Interviewer: A tryptophan on one of the target's loops lies against a helix of the starting minibinder. The target is exodeoxyribonuclease III from Podarcis lilfordi, possibly just one domain of it.

Target: MSLQLLSWNINGCNIPEKRKKIFHILKKEQLDIICLQETHVTRLHRKVLINKRLGQEFISSDKVKKRGVVIYAKESLSPKFLFKDEHGRILAIEIQYQGEKLLILGIYAPNEGKSEFYKKLQGTMLDHLDYNNIIMMGDMNGVVSTNMDKSQSQNITKDGRLPKTFFEMTDNMDLIDIWRTKTH

Starting binder: MRIIVLDLSSPEARAVARSPGRSRTLRFRRDDGSTVEVTQLPLDEDDLALLDDDDPARIWRIRFS

Here is the predicted structure of the unmutated complex.
């Protein structure tokens, strides 16, 4: 048996036709956990994100039509809210899977101030060190190295790199970036 | 403590998404025998009409075992 997750930066869903299409795609995939970034749905209008066919919803949103993270989780996983920010960038839930609790963390990182962002995230995670497994997914808004993709983009600045605090966080918490482990 | 970080904006993820033709699956096996697979979600023509043409790599299915 496996846990089926999906991560999708949808770049807005306030247009009803787009939102319905997103939900239709998601329903077809028989997913256990769905993390969407950049919902652009304000805190006041968060009800448009409710879709019980996708599961129980958890929402981090801003007062303005920017950012936004939503996690849907199947009720059979006993999902439980843990923490979120107030700007639609951080959202964490607990689930039960194969007799073990897991922390599911959805991220939409900022373009600027990344060091402070990850320092704050690391500080919050210190209250949650009793998880054997943490799944962090989403848009980290940066590159790990100056690789081929960065060299081909004329608009990538040195500020586009992940900050030292990100790597301090991942090292201290034994977090593994699966995309990097294949190169060795 | 076993922890998985899925940075789906990474250059490696974007390179997989730009590959023509077929979905690619990247597999990672952890020391405890669990596995993580990441695959770009295949979409039909109607579904693709909702996506930004400039960033097709934004939908990722993850299988954790």
């Amino acid at each position: 048996m496996s846990l089926q997750l999906l991560s999708w930066n949808i770049n807005g869903c306030n247009i009803p036709e787009k939102r319905k299409k997103i939900f239709h795609i998601l329903k077809k995939e028989q997913l256990d956990i769905i993390c969407l970034q950049e919902t652009h749905v304000t805190r006041l209008h968060r009800k448009v994100l409710i879709n019980k066919r996708l599961g129980q919803e958890f929402i981090s949103s801003d007062k303005v039509k920017k950012r936004g993270v939503v996690i849907y989780a199947k009720e059979s996983l006993s999902p439980k809210f843990l923490f979120k920010d107030e700007h639609g960038r951080i959202l964490a839930i607990e689930i039960q899977y194969q007799g073990e609790k897991l922390l599911i963390l959805g991220i939409y990182a900022p373009n600027e101030g990344k060091s402070e962002f990850y320092k704050k995230l690391q500080g919050t995670m210190l209250d949650h060190l009793d998880y054997n497994n943490i799944i962090m997914m989403g848009d980290m808004n940066g590159v790990v190295s100056t690789n081929m993709d960065k060299s081909q983009s004329q608009n990538i600045t040195k500020d586009g790199r992940l900050p030292k605090t990100f790597f301090e966080m991942t090292d201290n918490m034994d977090l593994i970036d699966i995309w990097r482990t294949k190169t060795h | 403590m076993r922890i998985i970080v899925l940075d789906l904006s990474s250059p490696e993820a974007r390179a997989v998404a730009r590959s023509p033709g077929r979905s690619r699956t990247l597999r990672f096996r952890r020391d405890d025998g669990s596995t993580v697979e990441v695959t770009q979600l295949p979409l039909d023509e109607d579904d693709l009409a909702l996506l930004d043409d400039d960033d097709p790599a934004r939908i990722w299915r993850i299988r954790f075992s």

How is each swap in the binder judged?

Designer: Structures and outcomes alike are computed, not measured, with each swap's effect inferred from the modelled interface. Every candidate is compared with the reference, the best design so far. The tryptophan is the target's Trp179, and the residues a swapped position touches are always the target's.

Interviewer: Take R30L, L50E and S65Y. The binder's Arg30 hydrogen-bonds to Asn133, Leu50 rests against Lys18 and Lys21, and Ser65 grazes Met1 and Ser2.

Designer: The combination is predicted to be neutral, so the reference stays. Leu30 has no lasting contact, Glu50 only brushes Lys21, and Tyr65 meets Ser2. Losses and gains may cancel.

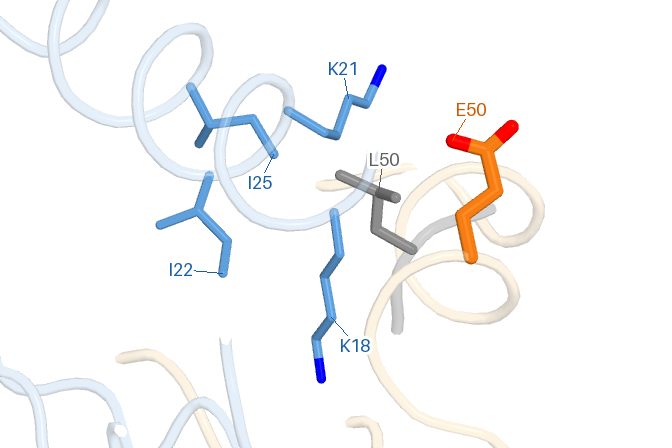
L50E near target Lys18, Lys21 and Ile25, with the old side chain gray, the new one orange and target residues blue. Throughout, dashed lines are the polar contacts of just the one model drawn; only those that persist from model to model count as bonds in the text.

Interviewer: What about F64Y? Phe64 sits among the target's Leu3, Tyr97, Leu102 and Ile135.

Designer: Predicted affinity hardly changes, and the swap is not kept. Tyr64 loses Leu102 but retains the others, suggesting room for a hydroxyl in this pose.

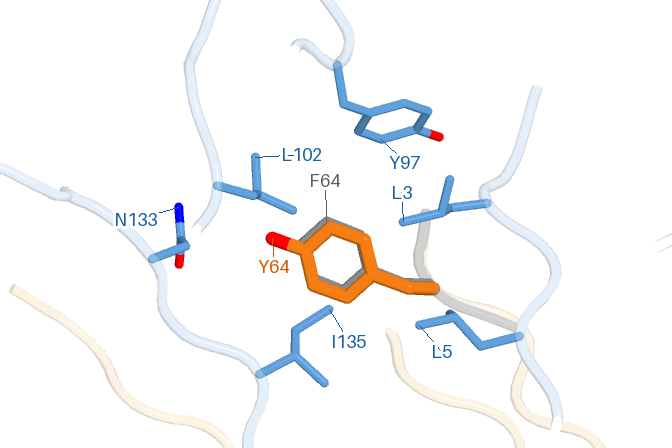
F64Y among target Leu3, Tyr97, Leu102 and Ile135.

Interviewer: And M1W, A13R and R63E? The binder's Met1 touches Ile134, Ala13 touches Trp179, and Arg63 touches Ser2 and Gln4.

Designer: The predicted effect is negative. The pose shifts, Trp1 makes only glancing contact, and Glu63 loses Gln4. Arg13 forms a salt bridge with Asp177 but approaches the positive Arg180. Any of these might contribute.

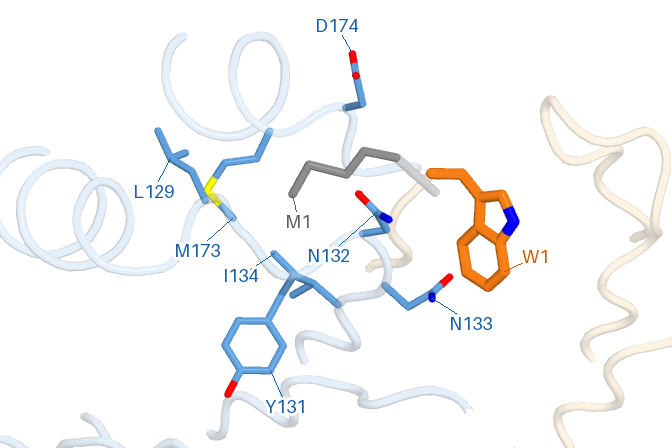
M1W near target Asn132, Asn133 and Ile134.

Interviewer: Consider D55E, A57V and W60F. Asp55 and Ala57 have no stable partners, while Trp60 touches the target's Trp179 and bonds through its backbone to Ser7.

Designer: This candidate is predicted to bind better and becomes the reference. In a shifted pose, Glu55 hydrogen-bonds to Trp8, Val57 lies against Leu6 and Trp8, and Phe60's backbone pairs with Leu5. Putting an idle loop to work plausibly helps, though no swap can be credited alone.

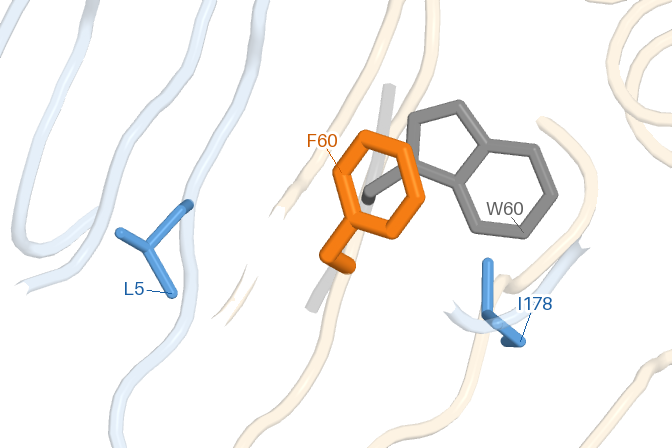
W60F near target Leu5 and Ile178, with the old binder laid onto the new pose.

Interviewer: What does R58F do? Arg58 now has a backbone hydrogen bond to the target's Ser7.

Designer: Predicted affinity increases, and Phe58 is carried forward. It makes the same bond, so its contacts don't explain the gain. Phenylalanine generally suits strands, which may help.

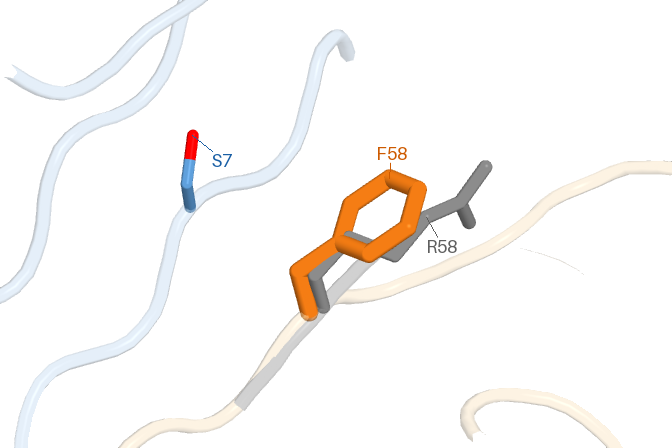
R58F beside target Ser7.

Interviewer: How about M1I, D47Y and P56N? The binder's Met1 now nestles against Leu129, Ile134 and Met173. Asp47 touches Ile25 and forms a salt bridge with Lys28, and Pro56 skims Trp8.

Designer: The predicted effect is strongly negative. The pose moves, Ile1 and Asn56 make only faint contacts, and Tyr47 has no steady partner. Losing hydrophobic packing and a charge pair together is a likely cause.

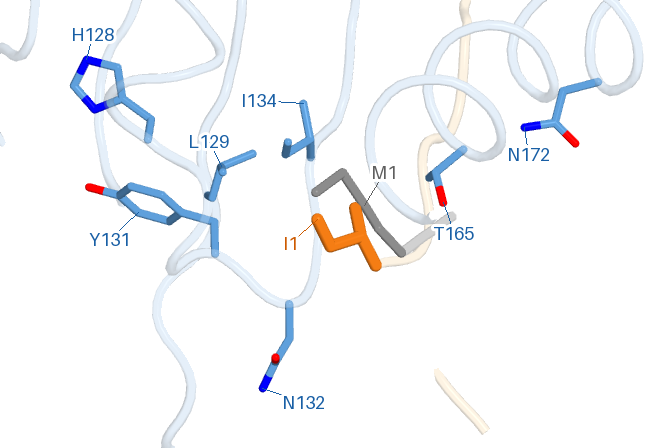
M1I near target Leu129, Asn132 and Ile134.

Interviewer: And R61I, where the arginine lies against the target's Ser2?

Designer: That is predicted to be deleterious. Ile61 merely grazes Ser2, Leu3 and Gln4. A long polar side chain probably suits this largely polar stretch better than a short branched one.

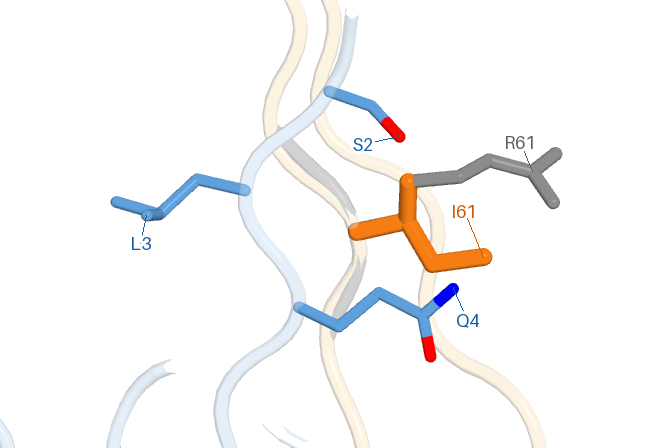
R61I beside target Ser2, Leu3 and Gln4.

Interviewer: E12R reverses a charge. Glu12 rests on the target's Trp179.

Designer: Predicted affinity decreases, although Arg12 keeps that contact and adds a hydrogen bond to the tryptophan's backbone. The contacts offer no clear explanation, but the target's nearby Arg180 might favor an acid here.

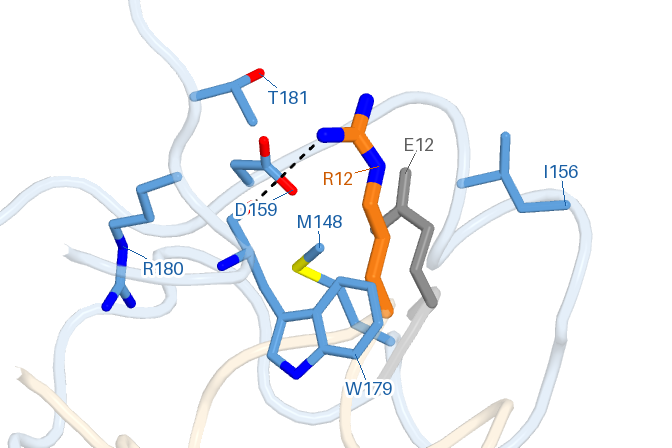
E12R near target Trp179 and Arg180.

Interviewer: What of L6K? The binder's Leu6 touches Ile135 and Met137, and its backbone pairs with Met136.

Designer: It is predicted to be neutral, and leucine stays. Lys6 turns to Met140 and forms a salt bridge with Asp177, close to Arg180. That bridge may offset the lost packing, including the hydrophobic contacts that the binder's Met1 gives up.

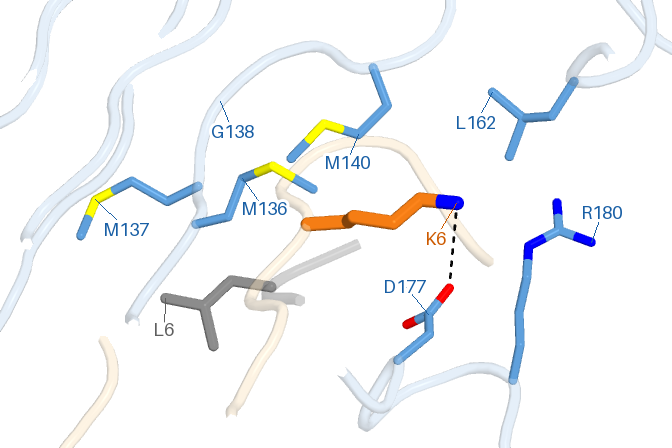
L6K near target Met137, Met140, Asp177 and Arg180.

Interviewer: Take I4L, L8M and F60A. The binder's Ile4 pairs by backbone with Ile134 and Met136, Leu8 touches Ser7 and Gly138, and Phe60 leans on Ile178.

Designer: The candidate is predicted to bind worse. Leu4 keeps its pairing and reaches Ile178, and Met8 adds Trp8, Asn9 and Asp139, but Ala60 loses Ile178. Removing the ring may outweigh those additions.

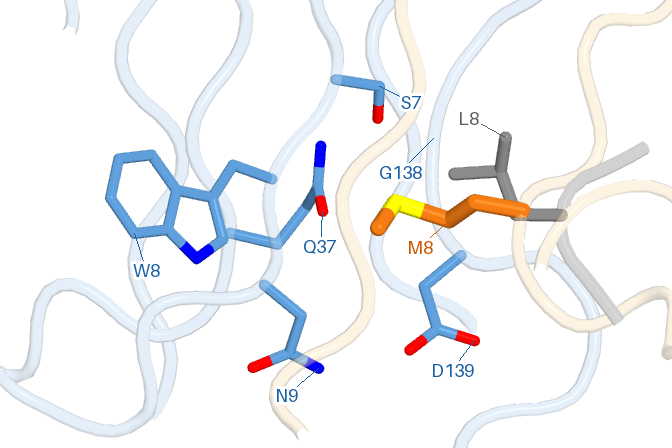
L8M near target Ser7, Trp8, Asn9, Gly138 and Asp139.

Interviewer: And I4F, D7N and Q40E? Ile4 has that backbone pairing, Asp7 forms a salt bridge with the target's Arg180 near Asp177, and Gln40 touches Trp179.

Designer: Predicted affinity decreases sharply. Phe4 reaches Ile178 and Glu40 stays on Trp179, but Asn7 cannot form the salt bridge, and the binder's Met1 loses its packing. The missing charge is one suspect among several.

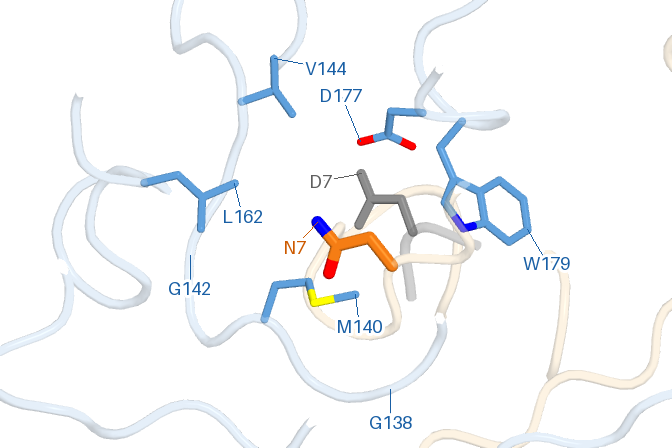
D7N near target Met140, Val144, Asp177 and Trp179.

Interviewer: What about F28Y, whose phenylalanine rests against the target's Ile176?

Designer: The predicted effect is negligible, so the reference stands. Tyr28 keeps that contact, and its hydroxyl appears to add little.

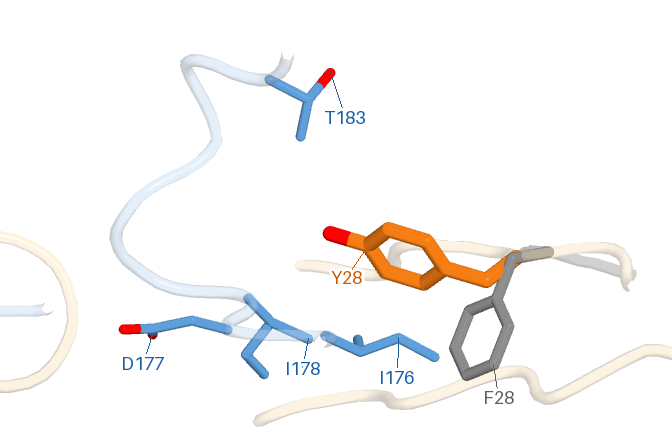
F28Y near target Ile176, Asp177 and Ile178.

Interviewer: Consider R2F, I3Y and L50W. Arg2 forms a salt bridge with the target's Asp174. Ile3 fits among Ile134, Met136, Thr170, Met173 and Leu175, and Leu50 touches Ile25 and bonds to Lys21 through its backbone.

Designer: Together they are predicted to be strongly deleterious. Phe2 loses the salt bridge, Tyr3 leaves Met136 and Thr170 and reaches toward Tyr131, and Trp50 lies against Lys21 and Ile25 without the bond. The binder's Met1 loses its hydrophobic partners too, so rings may crowd this end of the strand.

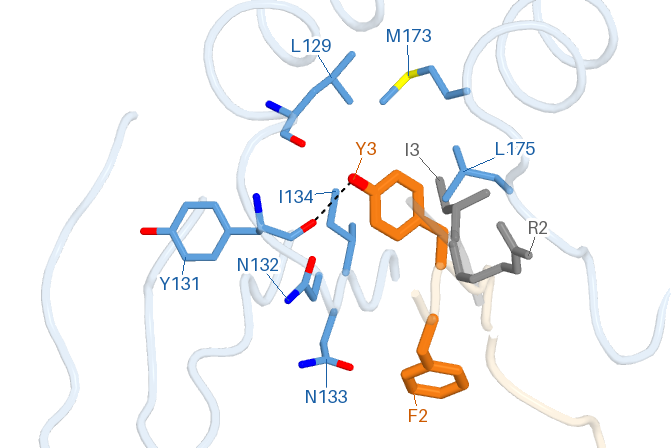
I3Y and R2F near target Tyr131, Asn133, Ile134, Met173 and Leu175.

Interviewer: How do A13L, D47Q and L50M fare? Ala13 touches the target's Trp179, Asp47 pairs with Lys28 near Glu29, and Leu50 meets Lys21 and Ile25.

Designer: Predicted affinity decreases. Leu13 stays on Trp179, Gln47 hydrogen-bonds to Glu29, and Met50 adds His24 and Lys28. These may not repay the lost salt bridge, or the binder's Leu43 leaving the target's Ile25 and Glu29.

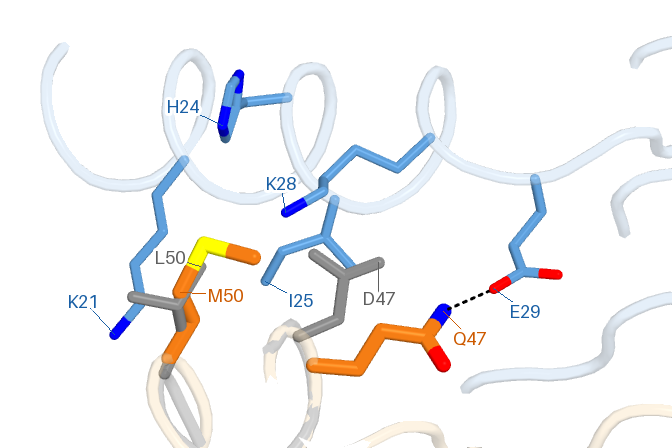
L50M and D47Q near target Lys21, His24, Ile25, Lys28 and Glu29.

Interviewer: And E12I, D44E and L51R? Glu12 touches the target's Trp179, Asp44 brushes Glu29, and Leu51 contacts Trp8 and Ile25.

Designer: The predicted effect is negative. Ile12 remains on Trp179, Glu44 has no lasting partner, and Arg51 keeps Trp8 but loses Ile25. A charge may suit that hydrophobic patch poorly, and removing Glu12 could also matter.

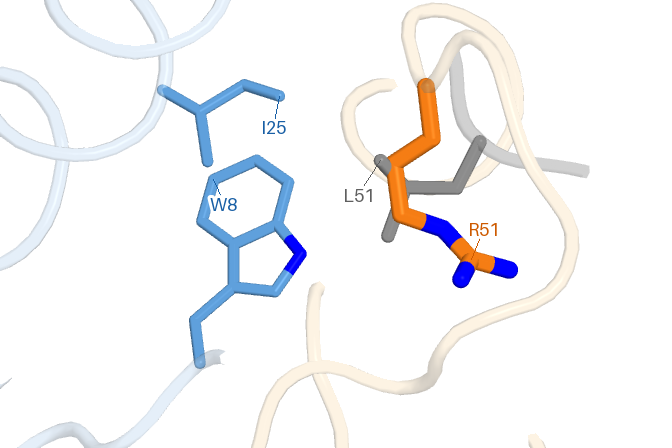
L51R beside target Trp8 and Ile25.

Interviewer: What about V38L, D44N and F64Y? Val38 touches the target's Ile178, Asp44 brushes Glu29, and Phe64 sits against Tyr97 and Leu102.

Designer: This one is predicted to bind much worse. Leu38 keeps Ile178, Asn44 skims Lys28 and Glu29, and Tyr64 loses Leu102. These small changes hardly explain the drop. F64Y alone is predicted to be neutral in the earlier pose, so it cannot simply be blamed.

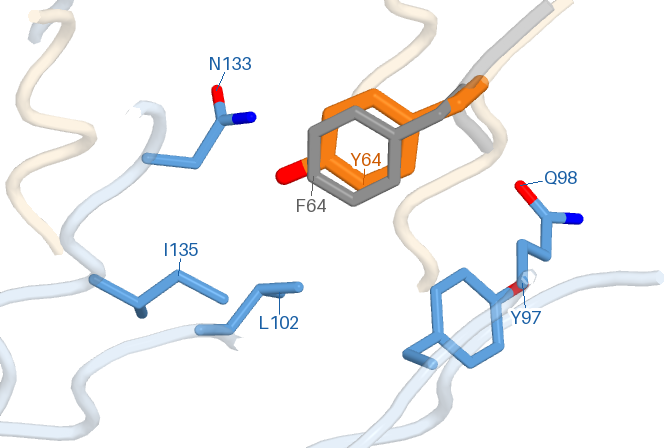
F64Y near target Tyr97, Leu102 and Ile135.

Interviewer: Take L8I, L26V and F28Y. The binder's Leu8 touches Ser7 and Gly138, Leu26 touches Ile178, and Phe28 touches Ile176.

Designer: They are predicted to be beneficial and join the reference. Ile8 adds Asn9, Asp139 and a backbone bond to Gly138. Val26 keeps Ile178, and Tyr28 now hydrogen-bonds to Asp177's backbone. Since F28Y alone makes no predicted difference, the gain probably needs at least one of its companions.

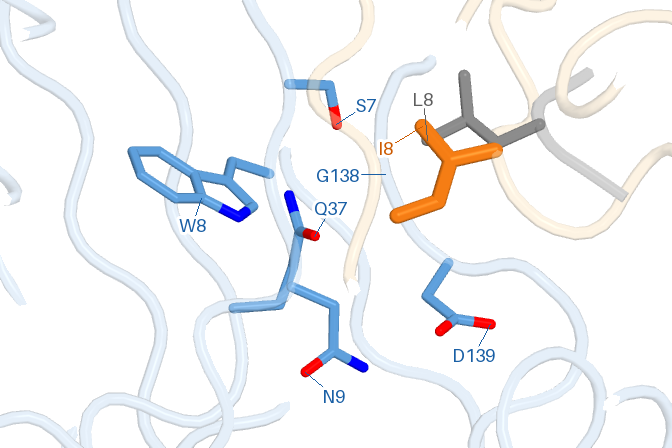
L8I near target Ser7, Asn9, Gly138 and Asp139.

Interviewer: And F60L? Phe60 leans on the target's Ile178 and pairs by backbone with Leu5.

Designer: Predicted affinity decreases steeply, so phenylalanine stays. Leu60 keeps the pairing but trades Ile178 for Trp179, and the binder's distant Met1 loses contacts. The phenyl ring seems to seat the binder in a way leucine cannot.

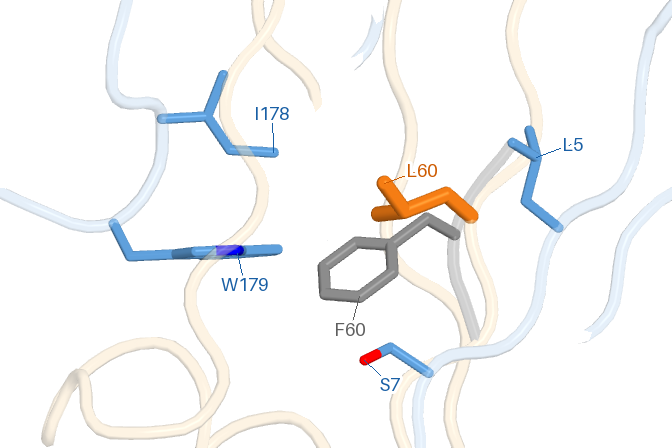
F60L near target Leu5, Ile178 and Trp179.

Interviewer: Which design comes out best overall?

Designer: The one carrying L8I, L26V, F28Y, D55E, A57V, R58F and W60F. It is predicted to bind far better than the start, with a confidently modelled interface.

Final binder: MRIIVLDISSPEARAVARSPGRSRTVRYRRDDGSTVEVTQLPLDEDDLALLDDDEPVFIFRIRFS

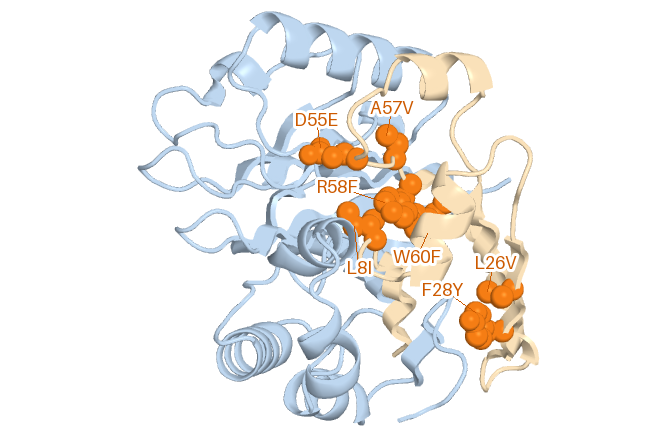
The final complex, with the target pale blue, the binder pale orange and side chains that differ from the start as orange spheres.

Interviewer: So what does this target want from a binder?

Designer: The predictions favor strand pairing supported by well-fitted hydrophobic side chains. The binder's first strand bonds by backbone to the target's Ile134, Met136, Gly138 and Ile176, and its last strand to Leu3, Leu5 and Ser7.

On the binder, the clearest preferences from single swaps are phenylalanine at 58 and 60, arginine at 61, and glutamate at 12 beside the target's Trp179. Grouped swaps more tentatively favor Met1 and Ile3 against the target's Ile134 and Met173, Leu51 and Val57 against its Trp8, and Ile8 by its Gly138. They also support keeping the binder's Asp7 and Asp47 opposite the target's Arg180 and Lys28.

The predictions argue against shrinking Phe60, putting arginine at 12 or isoleucine at 61, and, less certainly, crowding the binder's first few positions with rings or neutralizing those aspartates. Extra contacts alone do not ensure better predicted binding.